Q: How does a small helical binder hold a site where exposed hydrophobic side chains on β-strands lie between charged loops? The target is a phage head-tail adapter protein from Eubacteriales, and the binder has 63 residues.

Target sequence: MDDISIQILGNSPTNVTQKTINGGFQQFNTTIEIDNFSFEISKRIFIDLETLIDMDGYIEAENKVYKILHIKEFSDYMEVWLYELTRQPEVI

Starting binder: SMRRRLANLFRKYAKSEEDRHLAFEAFIDVAGKNGARGVEDLFKMLSDEVLEQFERRLKEILQ

The predicted pose of the binder on its target:
Amino acid sequence: MDDISIQILGNSPTNVTQKTINGGFQQFNTTIEIDNFSFEISKRIFIDLETLIDMDGYIEAENKVYKILHIKEFSDYMEVWLYELTRQPEVI
Amino acid sequence: SMRRRLANLFRKYAKSEEDRHLAFEAFIDVAGKNGARGVEDLFKMLSDEVLEQFERRLKEILQ
Repeated sequence: MDDISIQILGNSPTNVTQKTINGGFQQFNTTIEIDNFSFEISKRIFIDLETLIDMDGYIEAENKVYKILHIKEFSDYMEVWLYELTRQPEVI
Repeated sequence: SMRRRLANLFRKYAKSEEDRHLAFEAFIDVAGKNGARGVEDLFKMLSDEVLEQFERRLKEILQ
């Protein structure tokens, strides 16, 4: 699996990129349920430990913006789950 | 039941499938601002304060 370019946007989906990193980008299928509502999580990334990644944050990968919703930290890397934004900001 | 109150906010404000997804995005954001680090925390962090923050956000984005 090849690494891809991942743009860390900070706490707004329309921010200018704060940092570009490389990481694994993977199809991932899980569902979060709230009563009778279901929300599919379809992507996750595997990256080096990064202090700019936070639950209050957004990233861009492969020309789509994602909301961070789950962070698993291991000793030397992290797994981050991503929720694809329904309305994508315009790319300039 | 805080989870029931959470679901009721989705029913009250999110009338379409798109609105439900936008509400979910807002909920994740509010939870993160209140210290959630993962999906398990989303529901453990529910409180009167968190639900009030979420409703304020829903009014901003869906009304």

A: It has to cover the greasy surface while satisfying the polar rim. The binder's three helices lie against the target's Ile32, Ile34, Phe37, Phe39 and Leu69, with salt bridges to target residues including Asp35, Lys67 and Arg87. All structures and binding effects here are predictions, not experimental findings. Each candidate is compared with the template, the best design so far.

Q: In which direction does F10H/R11E/E40A push binding?

A: Sharply downward, in the prediction, with no reliable placement of the binder. In the template, helix 1 sets Phe10 against the target's Ile34, Phe37 and Phe39, and Arg11 pairs with target Asp35. A more polar ring and a reversed charge could both hurt, but neither is separated from the loss of binder Glu40, which grazes target His70.

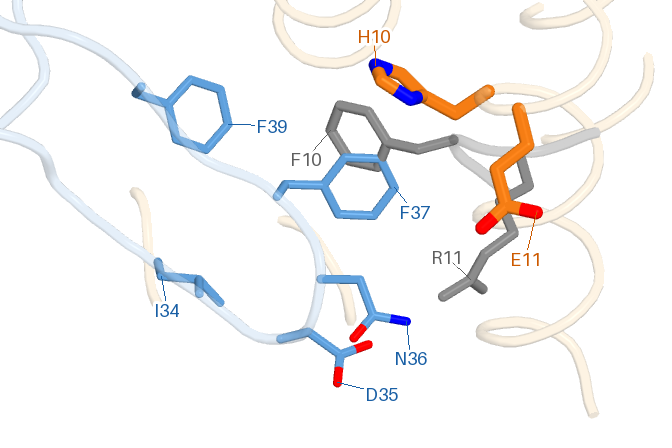
F10H and R11E near target Ile34, Asp35, Phe37 and Phe39, with old side chains gray, new ones orange and target residues blue. In every panel, a dashed line is a polar contact in that particular model; the text counts only contacts that most of the models share.

Q: How does V39Y affect recognition of the target?

A: Predicted recognition suffers. Val39, in binder helix 3, nestles among the target's Ile32, Leu69, His70 and Trp81. Tyrosine keeps only the Ile32 packing and a backbone hydrogen bond to His70, while binder Phe24 loses target Leu69. The larger ring seems to fit poorly in this setting.

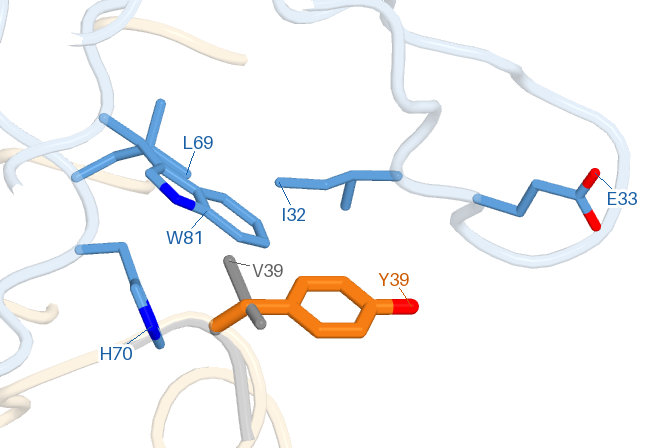
V39Y beside target Ile32, Leu69, His70 and Trp81.

Q: Compared with the template, does E18Q/I28L/L42M improve binding?

A: No, modelled binding is on a par. In binder helix 2, Gln18 gives up the salt bridge to target Arg87, while Leu28 adds target Tyr83 to its contacts with Lys67 and Leu69. Binder Met42 stays peripheral. The binder's Phe24 also loses target Leu69, and its Asp29 no longer forms a salt bridge with target Lys67, so gains and losses may cancel.

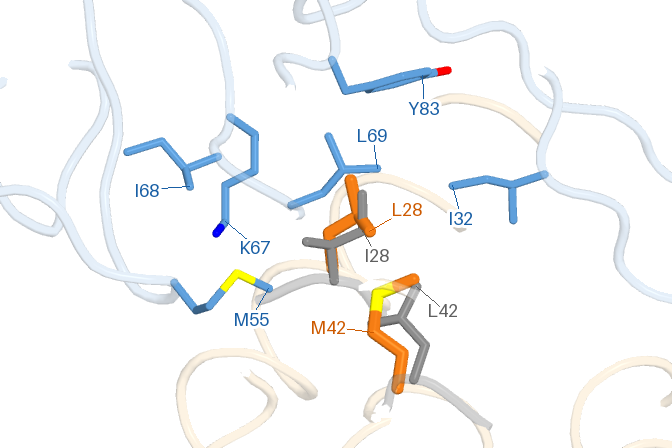
I28L and L42M with target Ile32, Met55, Lys67, Leu69 and Tyr83.

Q: Does E18R strengthen binding?

A: No, it is predicted to stay about the same. Binder Arg18 rests against target Arg87, replacing a salt bridge with neighbouring like charges. That pairing apparently contributes little.

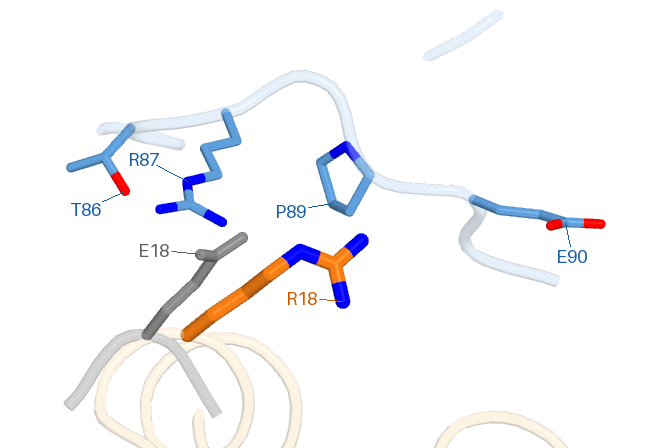
E18R near target Thr86 and Arg87.

Q: Which way does F10W/F24L/D29A move binding?

A: Far downward, and the model cannot settle on a complex. Binder Phe24 normally spans the target's Ile32, Ile34, Phe39, Leu69 and Tyr83. Shrinking it, enlarging binder Phe10 and removing the bridge from binder Asp29 to target Lys67 are all plausible causes.

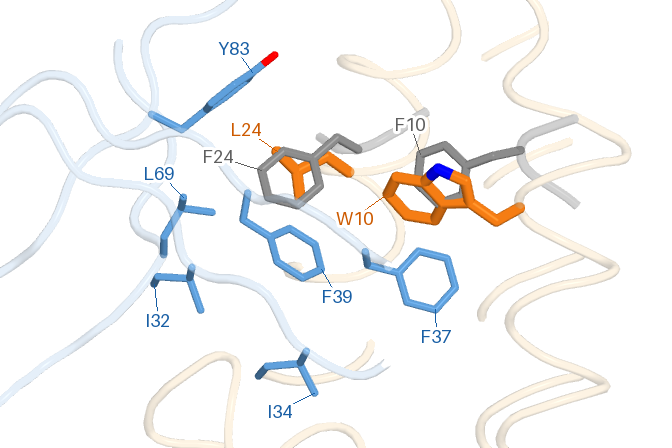
F24L and F10W among target Ile32, Ile34, Phe37, Phe39, Leu69 and Tyr83.

Q: What does R20E do to recognition?

A: Predicted recognition improves, and this candidate becomes the template. In binder helix 2, Arg20 touches target Phe37, whereas Glu20 lies against both Phe37 and Phe39. No new salt bridge appears, so the shorter side chain may simply sit better along the aromatic rings.

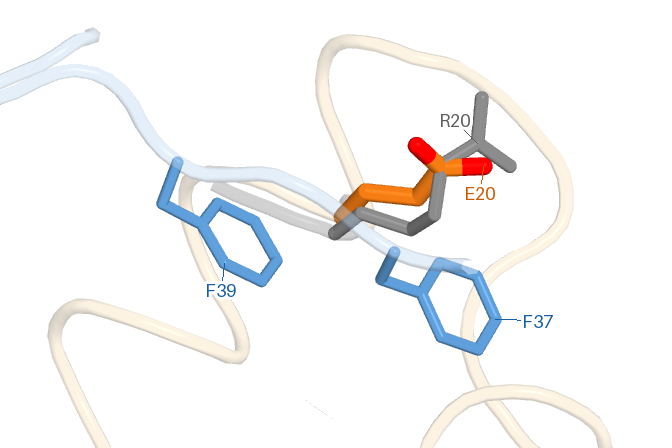
R20E beside target Phe37 and Phe39.

Q: Does V39Y improve binding over this template?

A: No, computed binding declines. This time binder Tyr39 retains valine's contacts with the target's Ile32, Leu69, His70 and Trp81, so the contacts do not explain the drop.

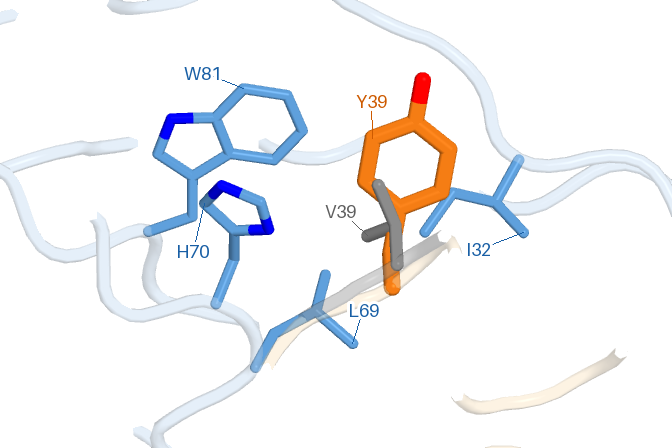
V39Y with target Ile32, Leu69, His70 and Trp81.

Q: Does E18D/I28Y/V39Y strengthen the interaction?

A: No, predicted binding is much weaker, with no trustworthy arrangement of the chains. Binder Ile28 and Val39 both meet target Leu69 in the template, so two tyrosines might crowd that area. The shortened acid at binder position 18 cannot be ruled out either.

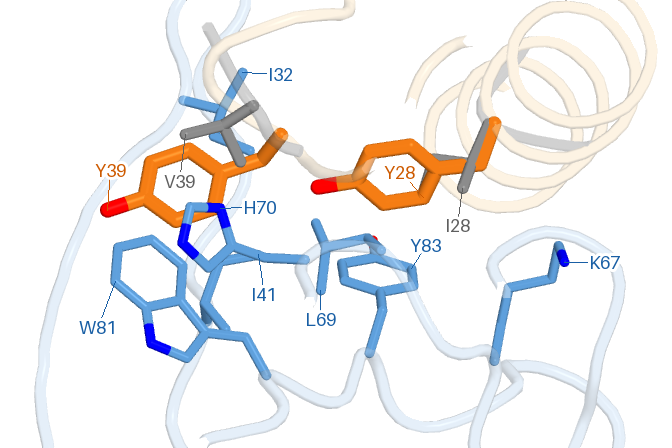
V39Y and I28Y laid onto the template's pose, near target Ile32, Lys67, Leu69, Trp81 and Tyr83.

Q: In which direction does H21Y take binding?

A: Downward, by prediction. His21, in binder helix 2, hydrogen-bonds to target Tyr83 and touches Thr86. Tyrosine gains packing on target Phe39 but forfeits that bond, and binder Glu18 loses touch with Thr86. This spot may suit a smaller polar side chain.

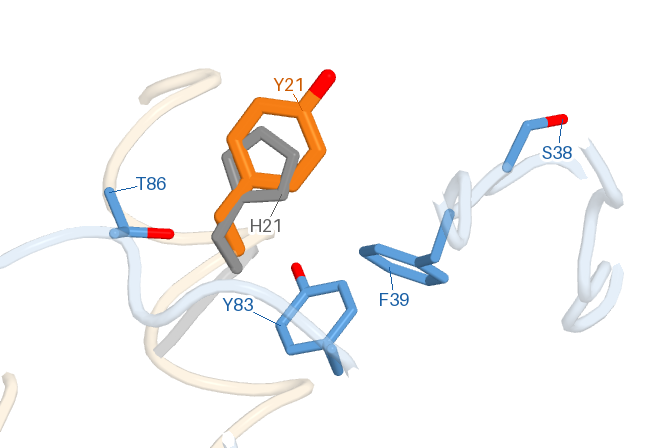
H21Y near target Phe39, Tyr83 and Thr86.

Q: How well is the target recognised with E18S/A36V/E40S?

A: Much less well in the model, which finds no dependable pose. Binder Glu18 can lose its charge in other candidates, and binder Ala36 and Glu40 only brush the target's Met55 and His70, respectively. The template's contacts offer no clear explanation.

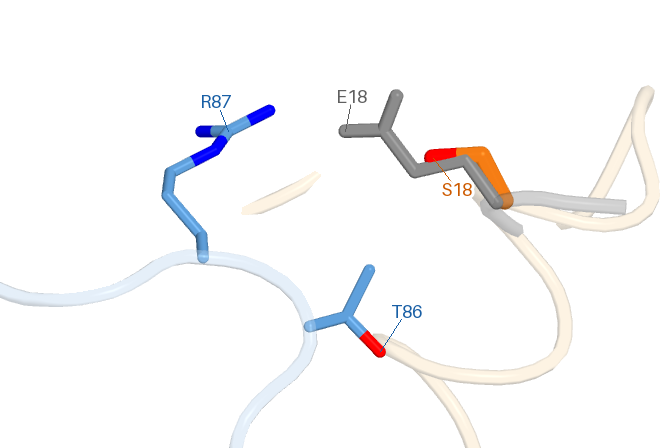
E18S near target Thr86 and Arg87.

Q: Set against the template, does G38S bind better?

A: Yes, predicted binding improves, and the change is carried forward with R20E. Gly38, in the binder loop before helix 3, hardly reaches the target, but serine rests on target His70. The binder's Ile28, Ala36 and Leu42 also gain contact with target Met55, suggesting that a less flexible loop seats this whole region more closely.

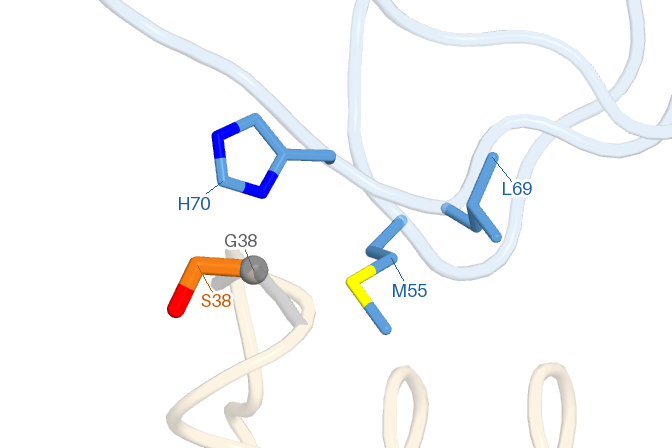
G38S beside target Met55, Leu69 and His70.

Q: Does H21E tighten binding?

A: No, modelled binding stays about the same, and the template is unchanged. Binder Glu21 hydrogen-bonds to target Thr86 instead of Tyr83, apparently an even trade.

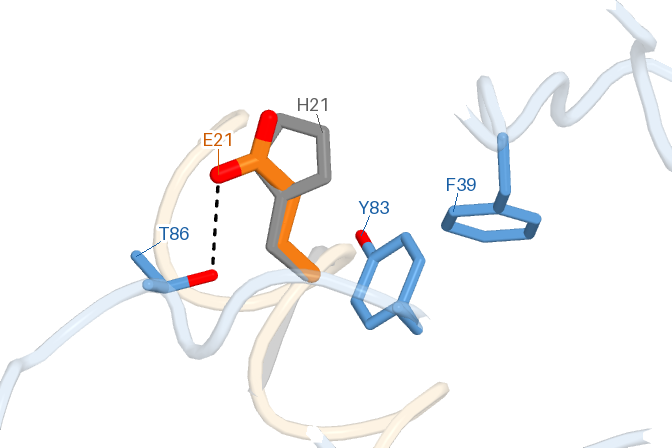
H21E near target Phe39, Tyr83 and Thr86.

Q: Which way does L6A push binding?

A: Steeply downward, in the prediction. Leu6, in binder helix 1, covers target Ile34, which alanine no longer steadily reaches. Contacts shift elsewhere too: binder Ile28 and Ala36 leave target Met55, and new packing along helix 2 does not compensate. Leucine probably both shields Ile34 and helps position the helices.

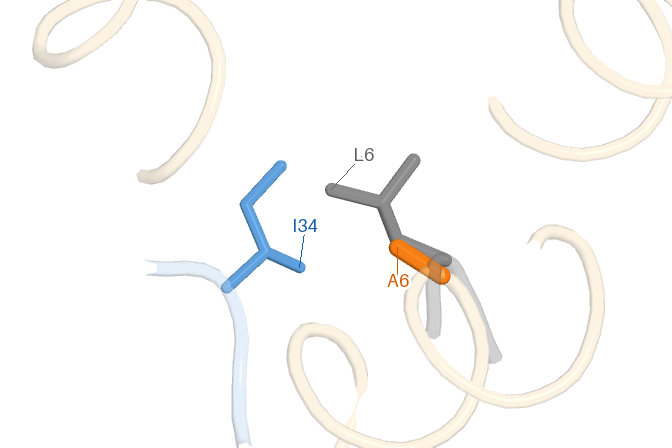
L6A beside target Ile34.

Q: What is the effect of F10M on recognition?

A: Predicted recognition looks essentially the same. Binder Met10 still reaches the target's Ile34, Phe37 and Phe39, although binder Phe27 loses target Ile34 and binder Ile28 loses target Met55. A flexible hydrophobic chain seems able to stand in for the ring, but the template keeps phenylalanine.

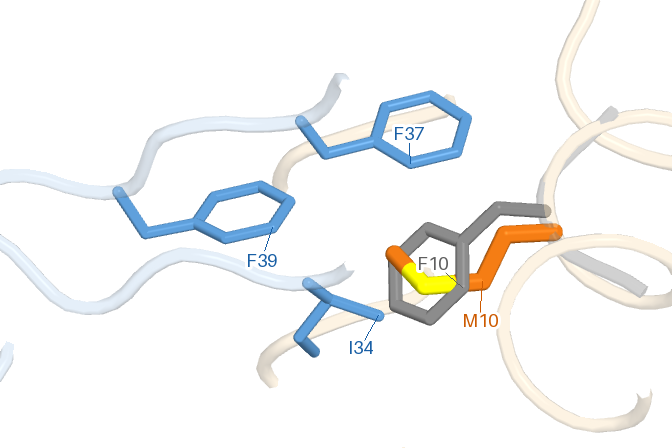
F10M against target Ile34, Phe37 and Phe39.

Q: Does R37M/S38V/V39F bind better than the template?

A: No, computed binding declines heavily, and the binder's position becomes uncertain. Binder Arg37 normally forms salt bridges with the target's Asp54 and Glu73, which methionine cannot do. The branched valine could also strain the binder loop, or phenylalanine could crowd target Trp81, so no single change can be blamed.

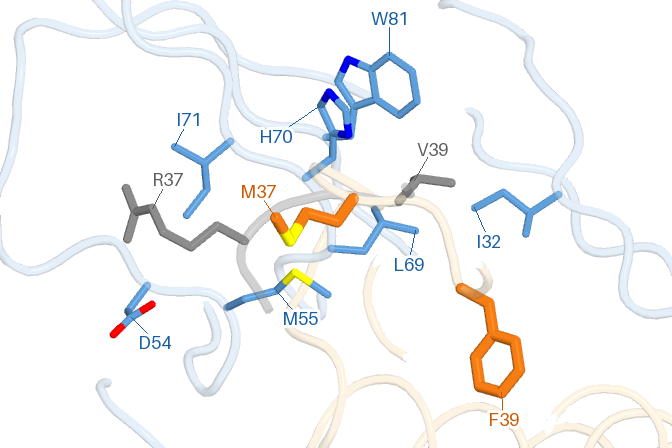
V39F and R37M laid onto the template's pose, near target Ile32, Asp54, Leu69, His70 and Trp81.

Q: Does H21E/V39Y/K44E strengthen binding?

A: Yes, it strengthens predicted binding, and this candidate becomes the template. Binder Glu21 now hydrogen-bonds to the target's Tyr83 and Thr86 side chains and to the backbone of Thr86 and Arg87. It also takes over the Arg87 salt bridge from binder Glu18, while binder Glu25 gains a hydrogen bond to target Tyr58. Binder Tyr39 packs on target Ile32 and Trp81 but not Leu69, and binder position 44 has no steady target contact before or after.

The polar network is a plausible source of the gain. Yet H21E alone is neutral, V39Y alone is unfavorable on earlier templates, and K44E is never isolated, so the credit belongs to the combination.

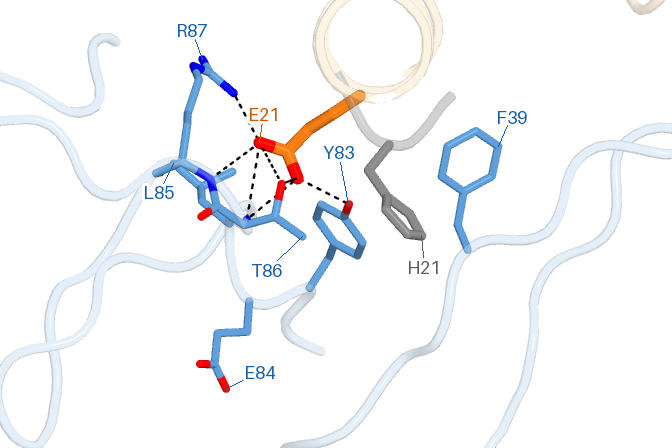
H21E with target Tyr83, Leu85, Thr86 and Arg87.

Q: Which design comes out best overall?

A: The one carrying R20E/H21E/G38S/V39Y/K44E. It is predicted to bind far better than the start, with a confidently modelled interface.

Final binder: SMRRRLANLFRKYAKSEEDEELAFEAFIDVAGKNGARSYEDLFEMLSDEVLEQFERRLKEILQ

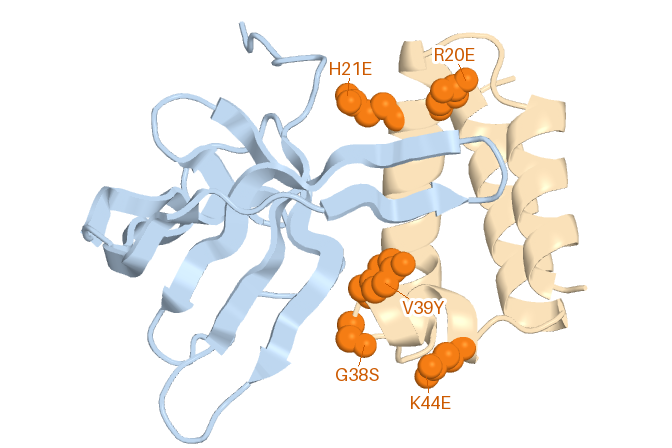
The whole final complex, with the target pale blue, the binder pale orange and side chains that differ from the start as orange spheres.

Q: What does this target want from a binder?

A: The predictions favor hydrophobic cover for the target's Ile32, Ile34, Phe37, Phe39 and Leu69. On the binder, that means leucine at 6, phenylalanine or methionine at 10, and the retained Phe24, Ile28 and Phe43. They also favor glutamate at binder position 20 and serine at 38.

Around the rim, the best model pairs binder Glu21 and Glu25 with target Arg87, binder Arg11 with target Asp35, binder Asp29 with target Lys67, and binder Arg37 with target Asp54 and Glu73. None of those bridges is shown to be essential on its own, and the charge at binder position 18 appears to matter little.

The predictions argue against trimming binder Leu6 to alanine or placing tyrosine at 21. At binder position 39 they prefer valine when that residue alone changes, with tyrosine coming out ahead only alongside Glu21 and Glu44.